Researcher: The target is the tRNA threonylcarbamoyladenosine biosynthesis protein TsaE: MSKYEITTNSSEETQRLSEKLGGLVGAQDVIILEGDLGAGKTTFTKGLAKGLGVKRVVNSPTFNIIKEYKGRLPLYHMDVYRLAESEEDLGFDEYFYGEGITVVEWAHLIEAFLPNEKLQISLFHAGDDTRKIVLEPIGDRYIRLCEELLQDESTSN

The starting design is a 76-residue minibinder: MSKEERRRRMRAQARSLHGRMKALGFKNADRILARLLGLADAQNPKAFLKLYTRTYKPVEDRERAERIAAGLPSSQ

The two are predicted to dock like this:
Amino acid sequence: MSKYEITTNSSEETQRLSEKLGGLVGAQDVIILEGDLGAGKTTFTKGLAKGLGVKRVVNSPTFNIIKEYKGRLPLYHMDVYRLAESEEDLGFDEYFYGEGITVVEWAHLIEAFLPNEKLQISLFHAGDDTRKIVLEPIGDRYIRLCEELLQDESTSN
Amino acid sequence: MSKEERRRRMRAQARSLHGRMKALGFKNADRILARLLGLADAQNPKAFLKLYTRTYKPVEDRERAERIAAGLPSSQ
């Protein structure tokens, strides 16, 4: 039952956290990103992409469920909200087990297709510009990833 | 992932949604489950996901509405 909670007080703090994560992720990492509208999912994804060295503007997918960005590793951004309306092929395994890192929004719609091990990140409003960010690693790789991410900001002495 | 493992996961996903529908009193819960299980058994993930997604959204909306009415957070 590993869970890590972080509070950020601005979009800039949220983006700095996700940027740090982008520097730490590796091939075949899968991140589940959850949160209500306006909770900061786009801000988080932009920071993650920046940490990967992505130069192109990161936006929500428009015509495809999956959008690829080029950085230190490929970033596959999946938003499956409109899956029922899409005519796209559903070859999720080529992304999850491919050469890049995948971020999945609305992942509960495709739970049957997700890898067993993943990092779940949930963003919650906590008033004004404050957000609560909950990290739930599933698997040893993701536990280590969370520990490395938080070693400077979660250390209590 | 093998086709057999994916079939089993789709069936589990369908049964989880079915339980939520029953808890909310949806009259068509058993019929929707039978259709989802049939699509999983037929190895038809596209049709399965289309039906699942269309069914899931009203269920989630109703659960959110009930949480709000009870004074609980909307994103539980």

Where does it sit on the target?

Modeller: Its first and third helices lie against TsaE's helical stretch from H108 to F113 and the neighbouring segment from Y81 to E87. The target offers nonpolar side chains there, including L83, L109, I110 and F113, along with backbone groups and the acidic E87 and D93. All structures and outcomes here are computed predictions, untested by experiment.

Researcher: Does Y56S in the starting binder disrupt association with the target?

Modeller: Yes, predicted association is severely disrupted. Y56, in helix 3, hydrogen-bonds to target H108 and rests against H108 and L109. With serine, the binder cannot be placed reliably, probably because so short a side chain cannot replace the ring. Tyrosine stays.

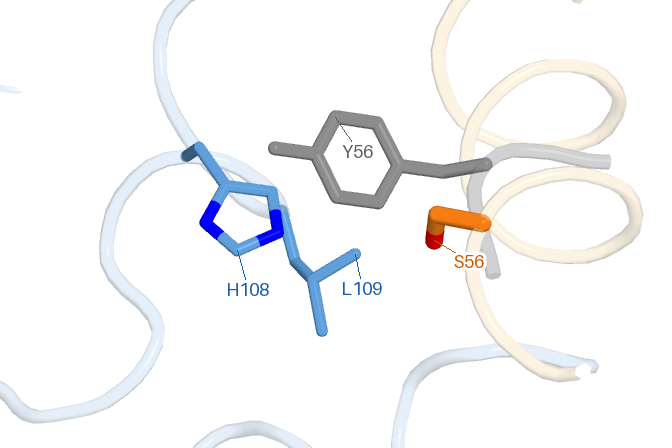
Binder substitution Y56S beside target H108 and L109, with the old side chain gray, the new one orange and target residues blue. Dashes in these pictures mark polar contacts in a single prediction; the text counts only contacts that most of the models share.

Researcher: Does R9L tighten or loosen the complex?

Modeller: It loosens the modelled complex greatly. From helix 1, R9 lies against target A112 and hydrogen-bonds to N116 and the backbone of L114. Leucine's side chain cannot form those bonds, which may explain why no dependable binding arrangement emerges. The starting design remains the current lead.

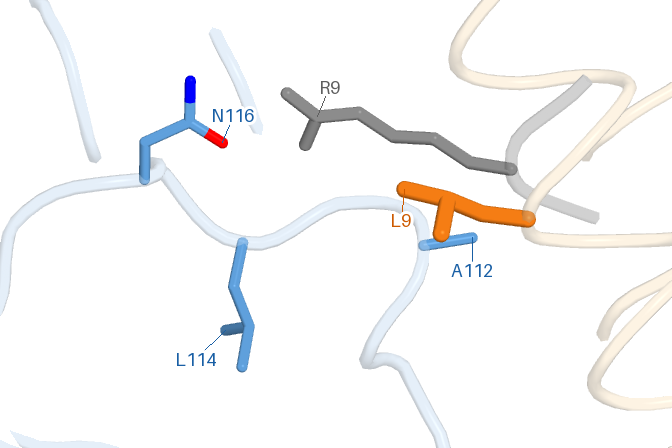
Binder substitution R9L with target A112, L114 and N116.

Researcher: Taken together, are M1W, R9V and K50T beneficial, detrimental or neutral?

Modeller: Strongly detrimental in the prediction, so none is kept. Originally, the binder's loop residue M1 touches target F113, R9 makes its hydrogen bonds, and K50 in helix 3 meets target A84 and forms a salt bridge with E87. Afterwards, the binder's placement is uncertain. Losing arginine could be enough, given R9L, but the effects cannot be separated.

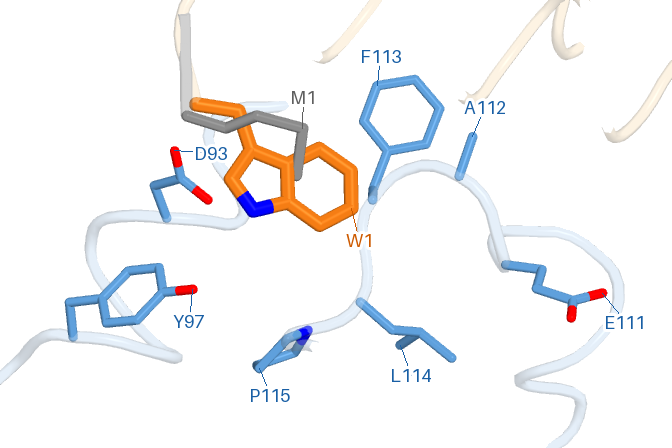
Binder substitution M1W, laid onto the earlier design's pose, near target D93, Y97 and F113.

Researcher: Does L49I disrupt association?

Modeller: No, association is predicted to improve, and this becomes the current lead. In helix 3, L49 nestles among target L83, I110 and F113. Isoleucine keeps I110 and F113 but trades L83 for A84 and F92. Binder K46 also gains a hydrogen bond to the target's S86 backbone, and binder T53 reaches target Y81, so the benefit may come from how the whole helix settles.

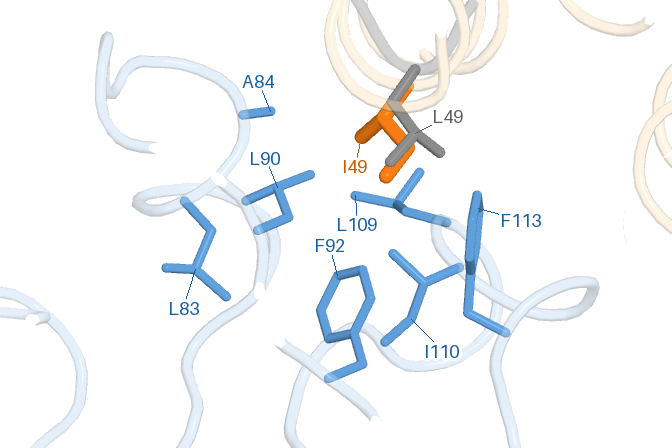
Binder substitution L49I among target L83, A84, F92, I110 and F113.

Researcher: Is the complex tighter or looser with K57H added?

Modeller: Looser, in the model. K57 in helix 3 only grazes target Y81 in the current lead, whereas histidine lies against Y81 and W106. However, the new contacts of binder K46 and T53 disappear, and I49 shifts from target A84 to L83. Those changes may outweigh the local gain, and the substitution is not kept.

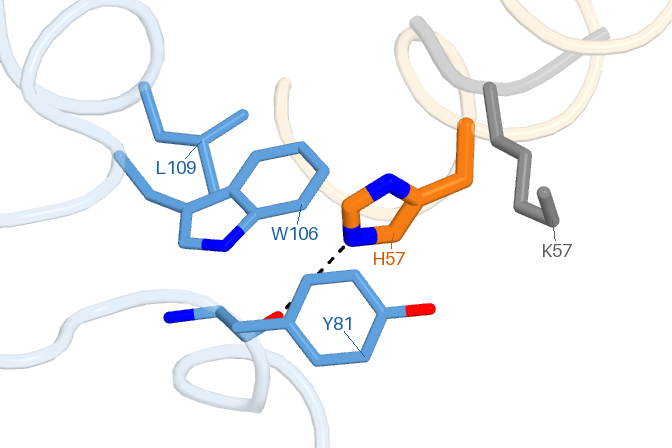
Binder substitution K57H with target Y81, W106 and L109.

Researcher: Which label fits E60H: beneficial, detrimental or neutral?

Modeller: Beneficial, by prediction, and it joins I49 in the current lead. Neither residue at this helix 3 position holds a consistent target contact in this comparison, although binder I49 moves from target A84 to L83. Removing a negative charge near an acidic surface might help, but the contacts do not explain the gain.

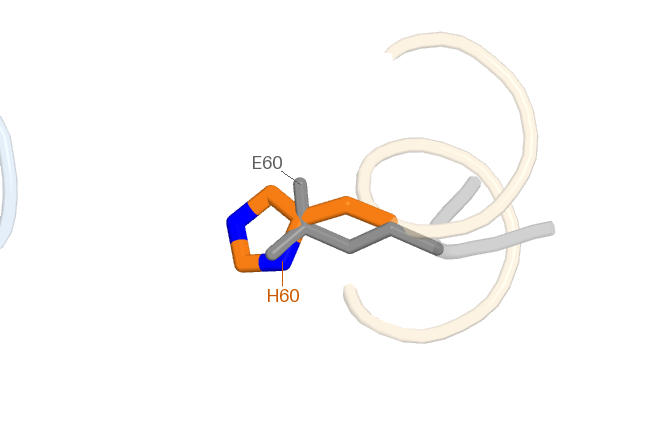
Binder substitution E60H, with no target residue close enough to be drawn.

Researcher: Does going back to leucine, I49L, disrupt association?

Modeller: No, computed association is promoted, so the current lead now has L49 with H60. Both side chains touch target L83, F92, I110 and F113. Elsewhere, binder K57 gains a hydrogen bond to the target's Y81 backbone and binder Q76 meets target W106, while binder Q13 loses a bond to the target's H108 backbone. Since the swap has helped in each direction, the preference seems to depend on the surrounding sequence.

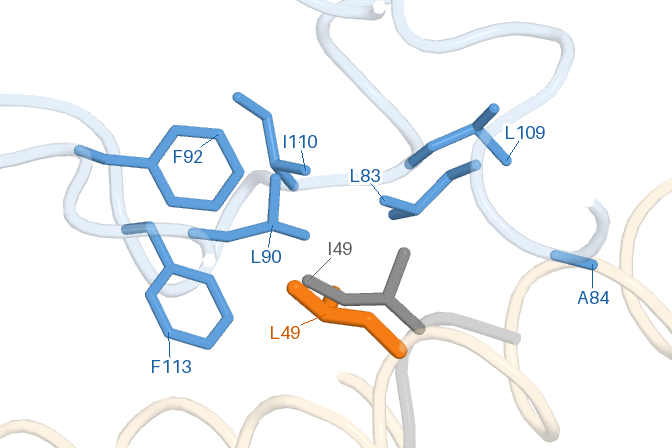
Binder substitution I49L among target L83, F92, I110 and F113.

Researcher: Does Q13N tighten or loosen the complex?

Modeller: It loosens the predicted complex. Q13 in helix 1 lies against target E111 and hydrogen-bonds to the backbone of L109, E111 and A112. Asparagine retains only the A112 bond. It has the same amide on a chain one carbon shorter, which suggests that reach matters. Glutamine stays.

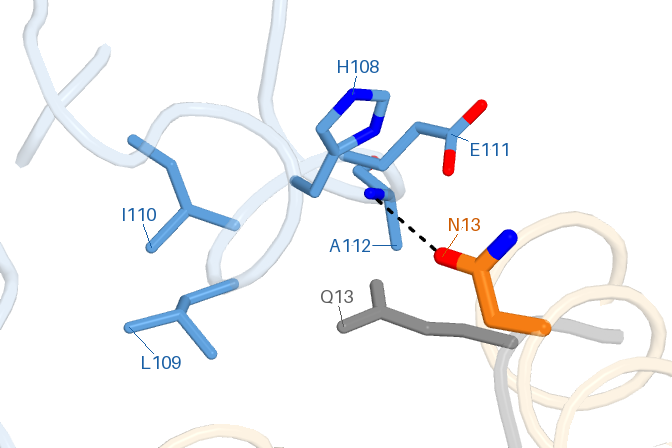
Binder substitution Q13N beside target L109, E111 and A112.

Researcher: How would you label P45Y, K57H and S74P together?

Modeller: Beneficial in the model, and all three enter the current lead. In helix 3, Y45 contacts target F113 as proline did, and H57 keeps lysine's packing and backbone hydrogen bond with target Y81. Loop residue P74, like serine, only brushes target D36. Binder K46 and T53 gain packing against target E87 and L83, respectively, while binder R64 loses its salt bridge to target D36 and the binder's tail loses packing with F124 and W106. This design alone cannot assign credit to any one substitution.

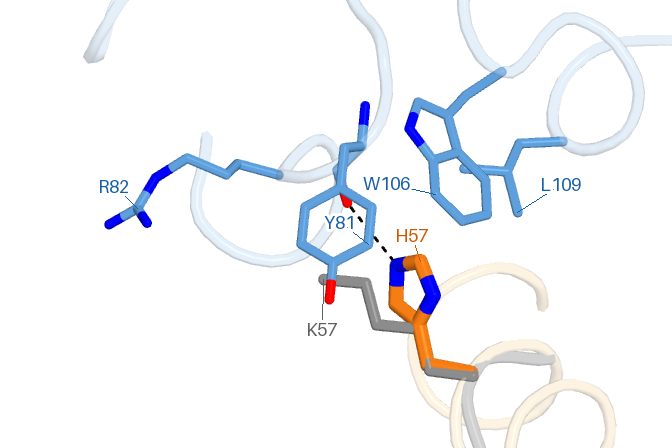
Binder substitution K57H with target Y81, R82, W106 and L109.

Researcher: Does L49F disrupt association?

Modeller: Yes, the predicted disruption is large. Phenylalanine still touches target L83, I110 and F113 but loses F92. Binder K50 also loses its hydrogen bond to the target's S86 backbone, and binder T53 parts from target L83. The ring is probably too bulky for a pocket that accepts leucine or isoleucine. L49 stays.

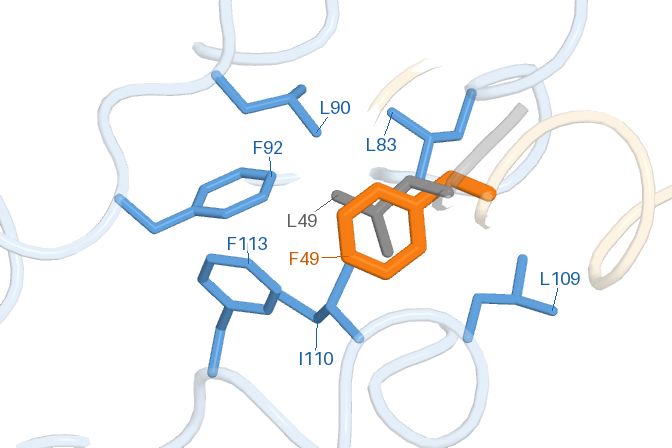
Binder substitution L49F among target L83, F92, I110 and F113.

Researcher: Does Y52Q make the complex tighter or looser?

Modeller: Looser, as modelled. Y52 in helix 3 covers target L109. Glutamine instead hydrogen-bonds to that residue's backbone, and binder T53 loses target L83. The polar bond apparently does not make up for a ring against a nonpolar side chain, so tyrosine is retained.

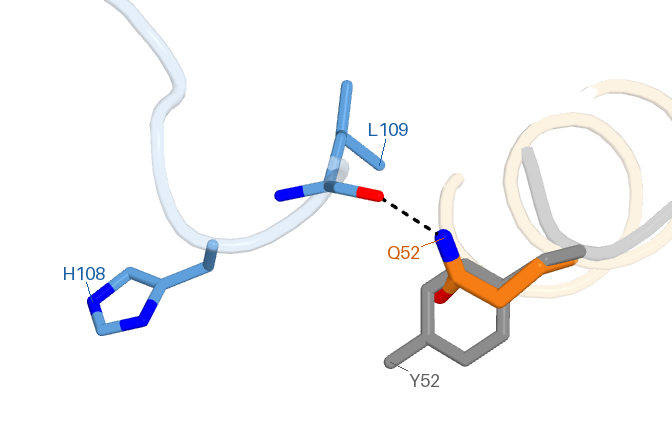
Binder substitution Y52Q beside target H108 and L109.

Researcher: Is Q76Y beneficial, detrimental or neutral?

Modeller: About neutral in the prediction. At the binder's C terminus, glutamine skims target E34 and F124, and tyrosine only skims F124. The salt bridge from binder R64 to target D36 returns without evident benefit. The current lead is unchanged.

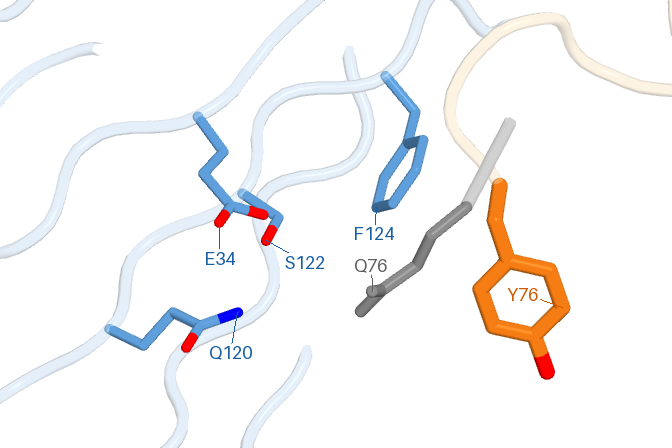
Binder substitution Q76Y near target E34 and F124.

Researcher: Does the reversal H57K disrupt association?

Modeller: Yes, predicted association weakens, so H57 stays. Lysine keeps the packing and backbone bond with target Y81, but binder K46 and T53 lose their packing against target E87 and L83. This isolates a benefit of histidine in the current lead, although K57H alone hurt an earlier design. Its value may depend on how the rest of helix 3 sits.

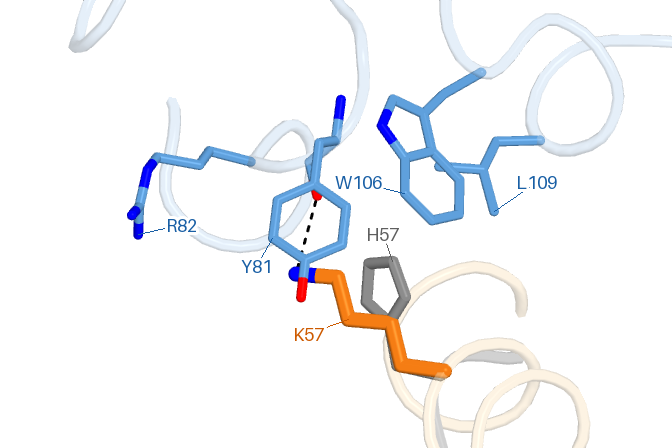
Binder substitution H57K with target Y81, R82, W106 and L109.

Researcher: Does E5L tighten or loosen the complex?

Modeller: Neither; the modelled complex holds about as well. E5 in helix 1 has only a glancing contact with target N116, and leucine finds no lasting partner. The position appears peripheral, and the substitution is not carried forward.

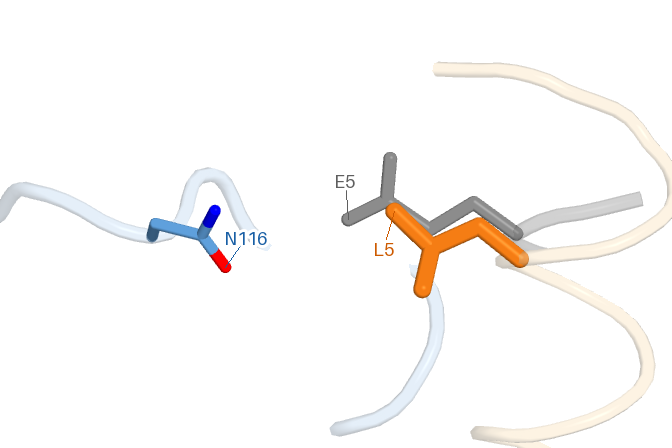
Binder substitution E5L near target N116.

Researcher: What label does R54K get?

Modeller: Neutral, or close to it, in the prediction. Both side chains are positive, and both make only marginal contact with target A84 from helix 3. Other contacts are unchanged, and the current lead keeps R54.

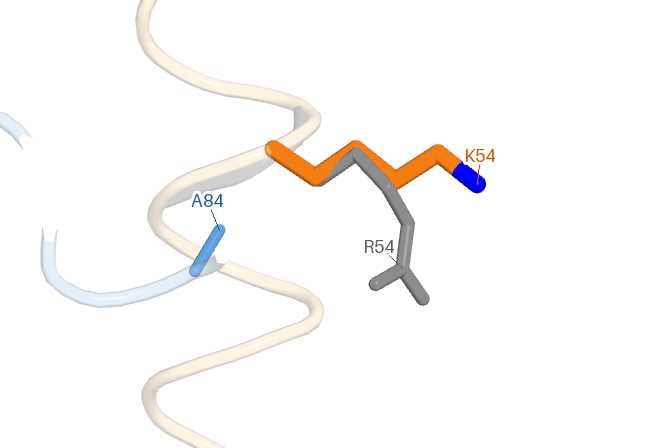
Binder substitution R54K near target A84.

Researcher: Does Q76L disrupt association?

Modeller: No, computed association is essentially unaffected. Leucine settles against target F124, which glutamine only skims, and binder R64 pairs with target D36. Meanwhile, binder K46 loses its packing and backbone bond with target E87. The gains and losses may cancel, and Q76 stays.

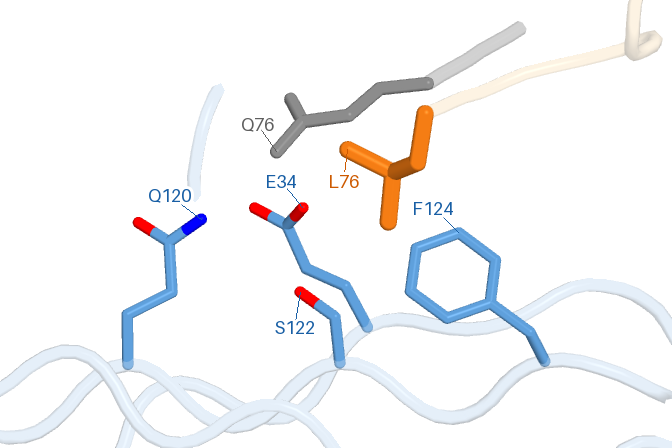
Binder substitution Q76L near target E34 and F124.

Researcher: Which design is best overall?

Modeller: The one carrying P45Y, K57H, E60H and S74P, which is predicted to be far better than the start: MSKEERRRRMRAQARSLHGRMKALGFKNADRILARLLGLADAQNYKAFLKLYTRTYHPVHDRERAERIAAGLPPSQ

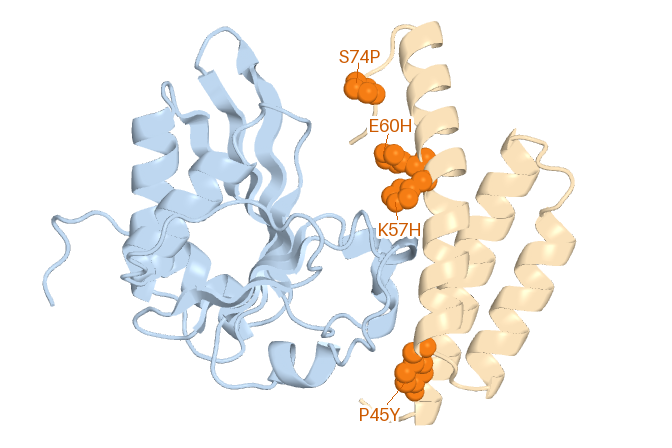
The whole final complex, with the target pale blue, the binder pale orange and the side chains that differ from the start as orange spheres.

Researcher: What does this target want from a binder?

Modeller: The predictions favor long polar side chains on helix 1 that reach the target's backbone: arginine at 9 and glutamine at 13. Nearby, binder R6 pairs with target D93 and joins binder M10 and Y45 around target F113, though their individual contributions are not isolated.

On helix 3, they favor a medium-sized aliphatic residue at 49, leucine in the best design, for the pocket of target L83, F92, I110 and F113. They also favor tyrosines at 52 and 56 against target L109. Histidine is preferred to glutamate at 60 and rests against target W106 in the best design. Histidine at 57, beside target Y81, is preferred in that design but not in every background. Binder K46 and K50 supply positive charges opposite target D89 and E87.

The predictions argue against aliphatic residues at 9, a shorter amide at 13, phenylalanine at 49, and replacing the rings at 52 or 56 with smaller polar groups. The substitutions tried at 5, 54 and 76 make little difference. A new local contact can coincide with losses elsewhere, so each substitution is best judged across the whole interface.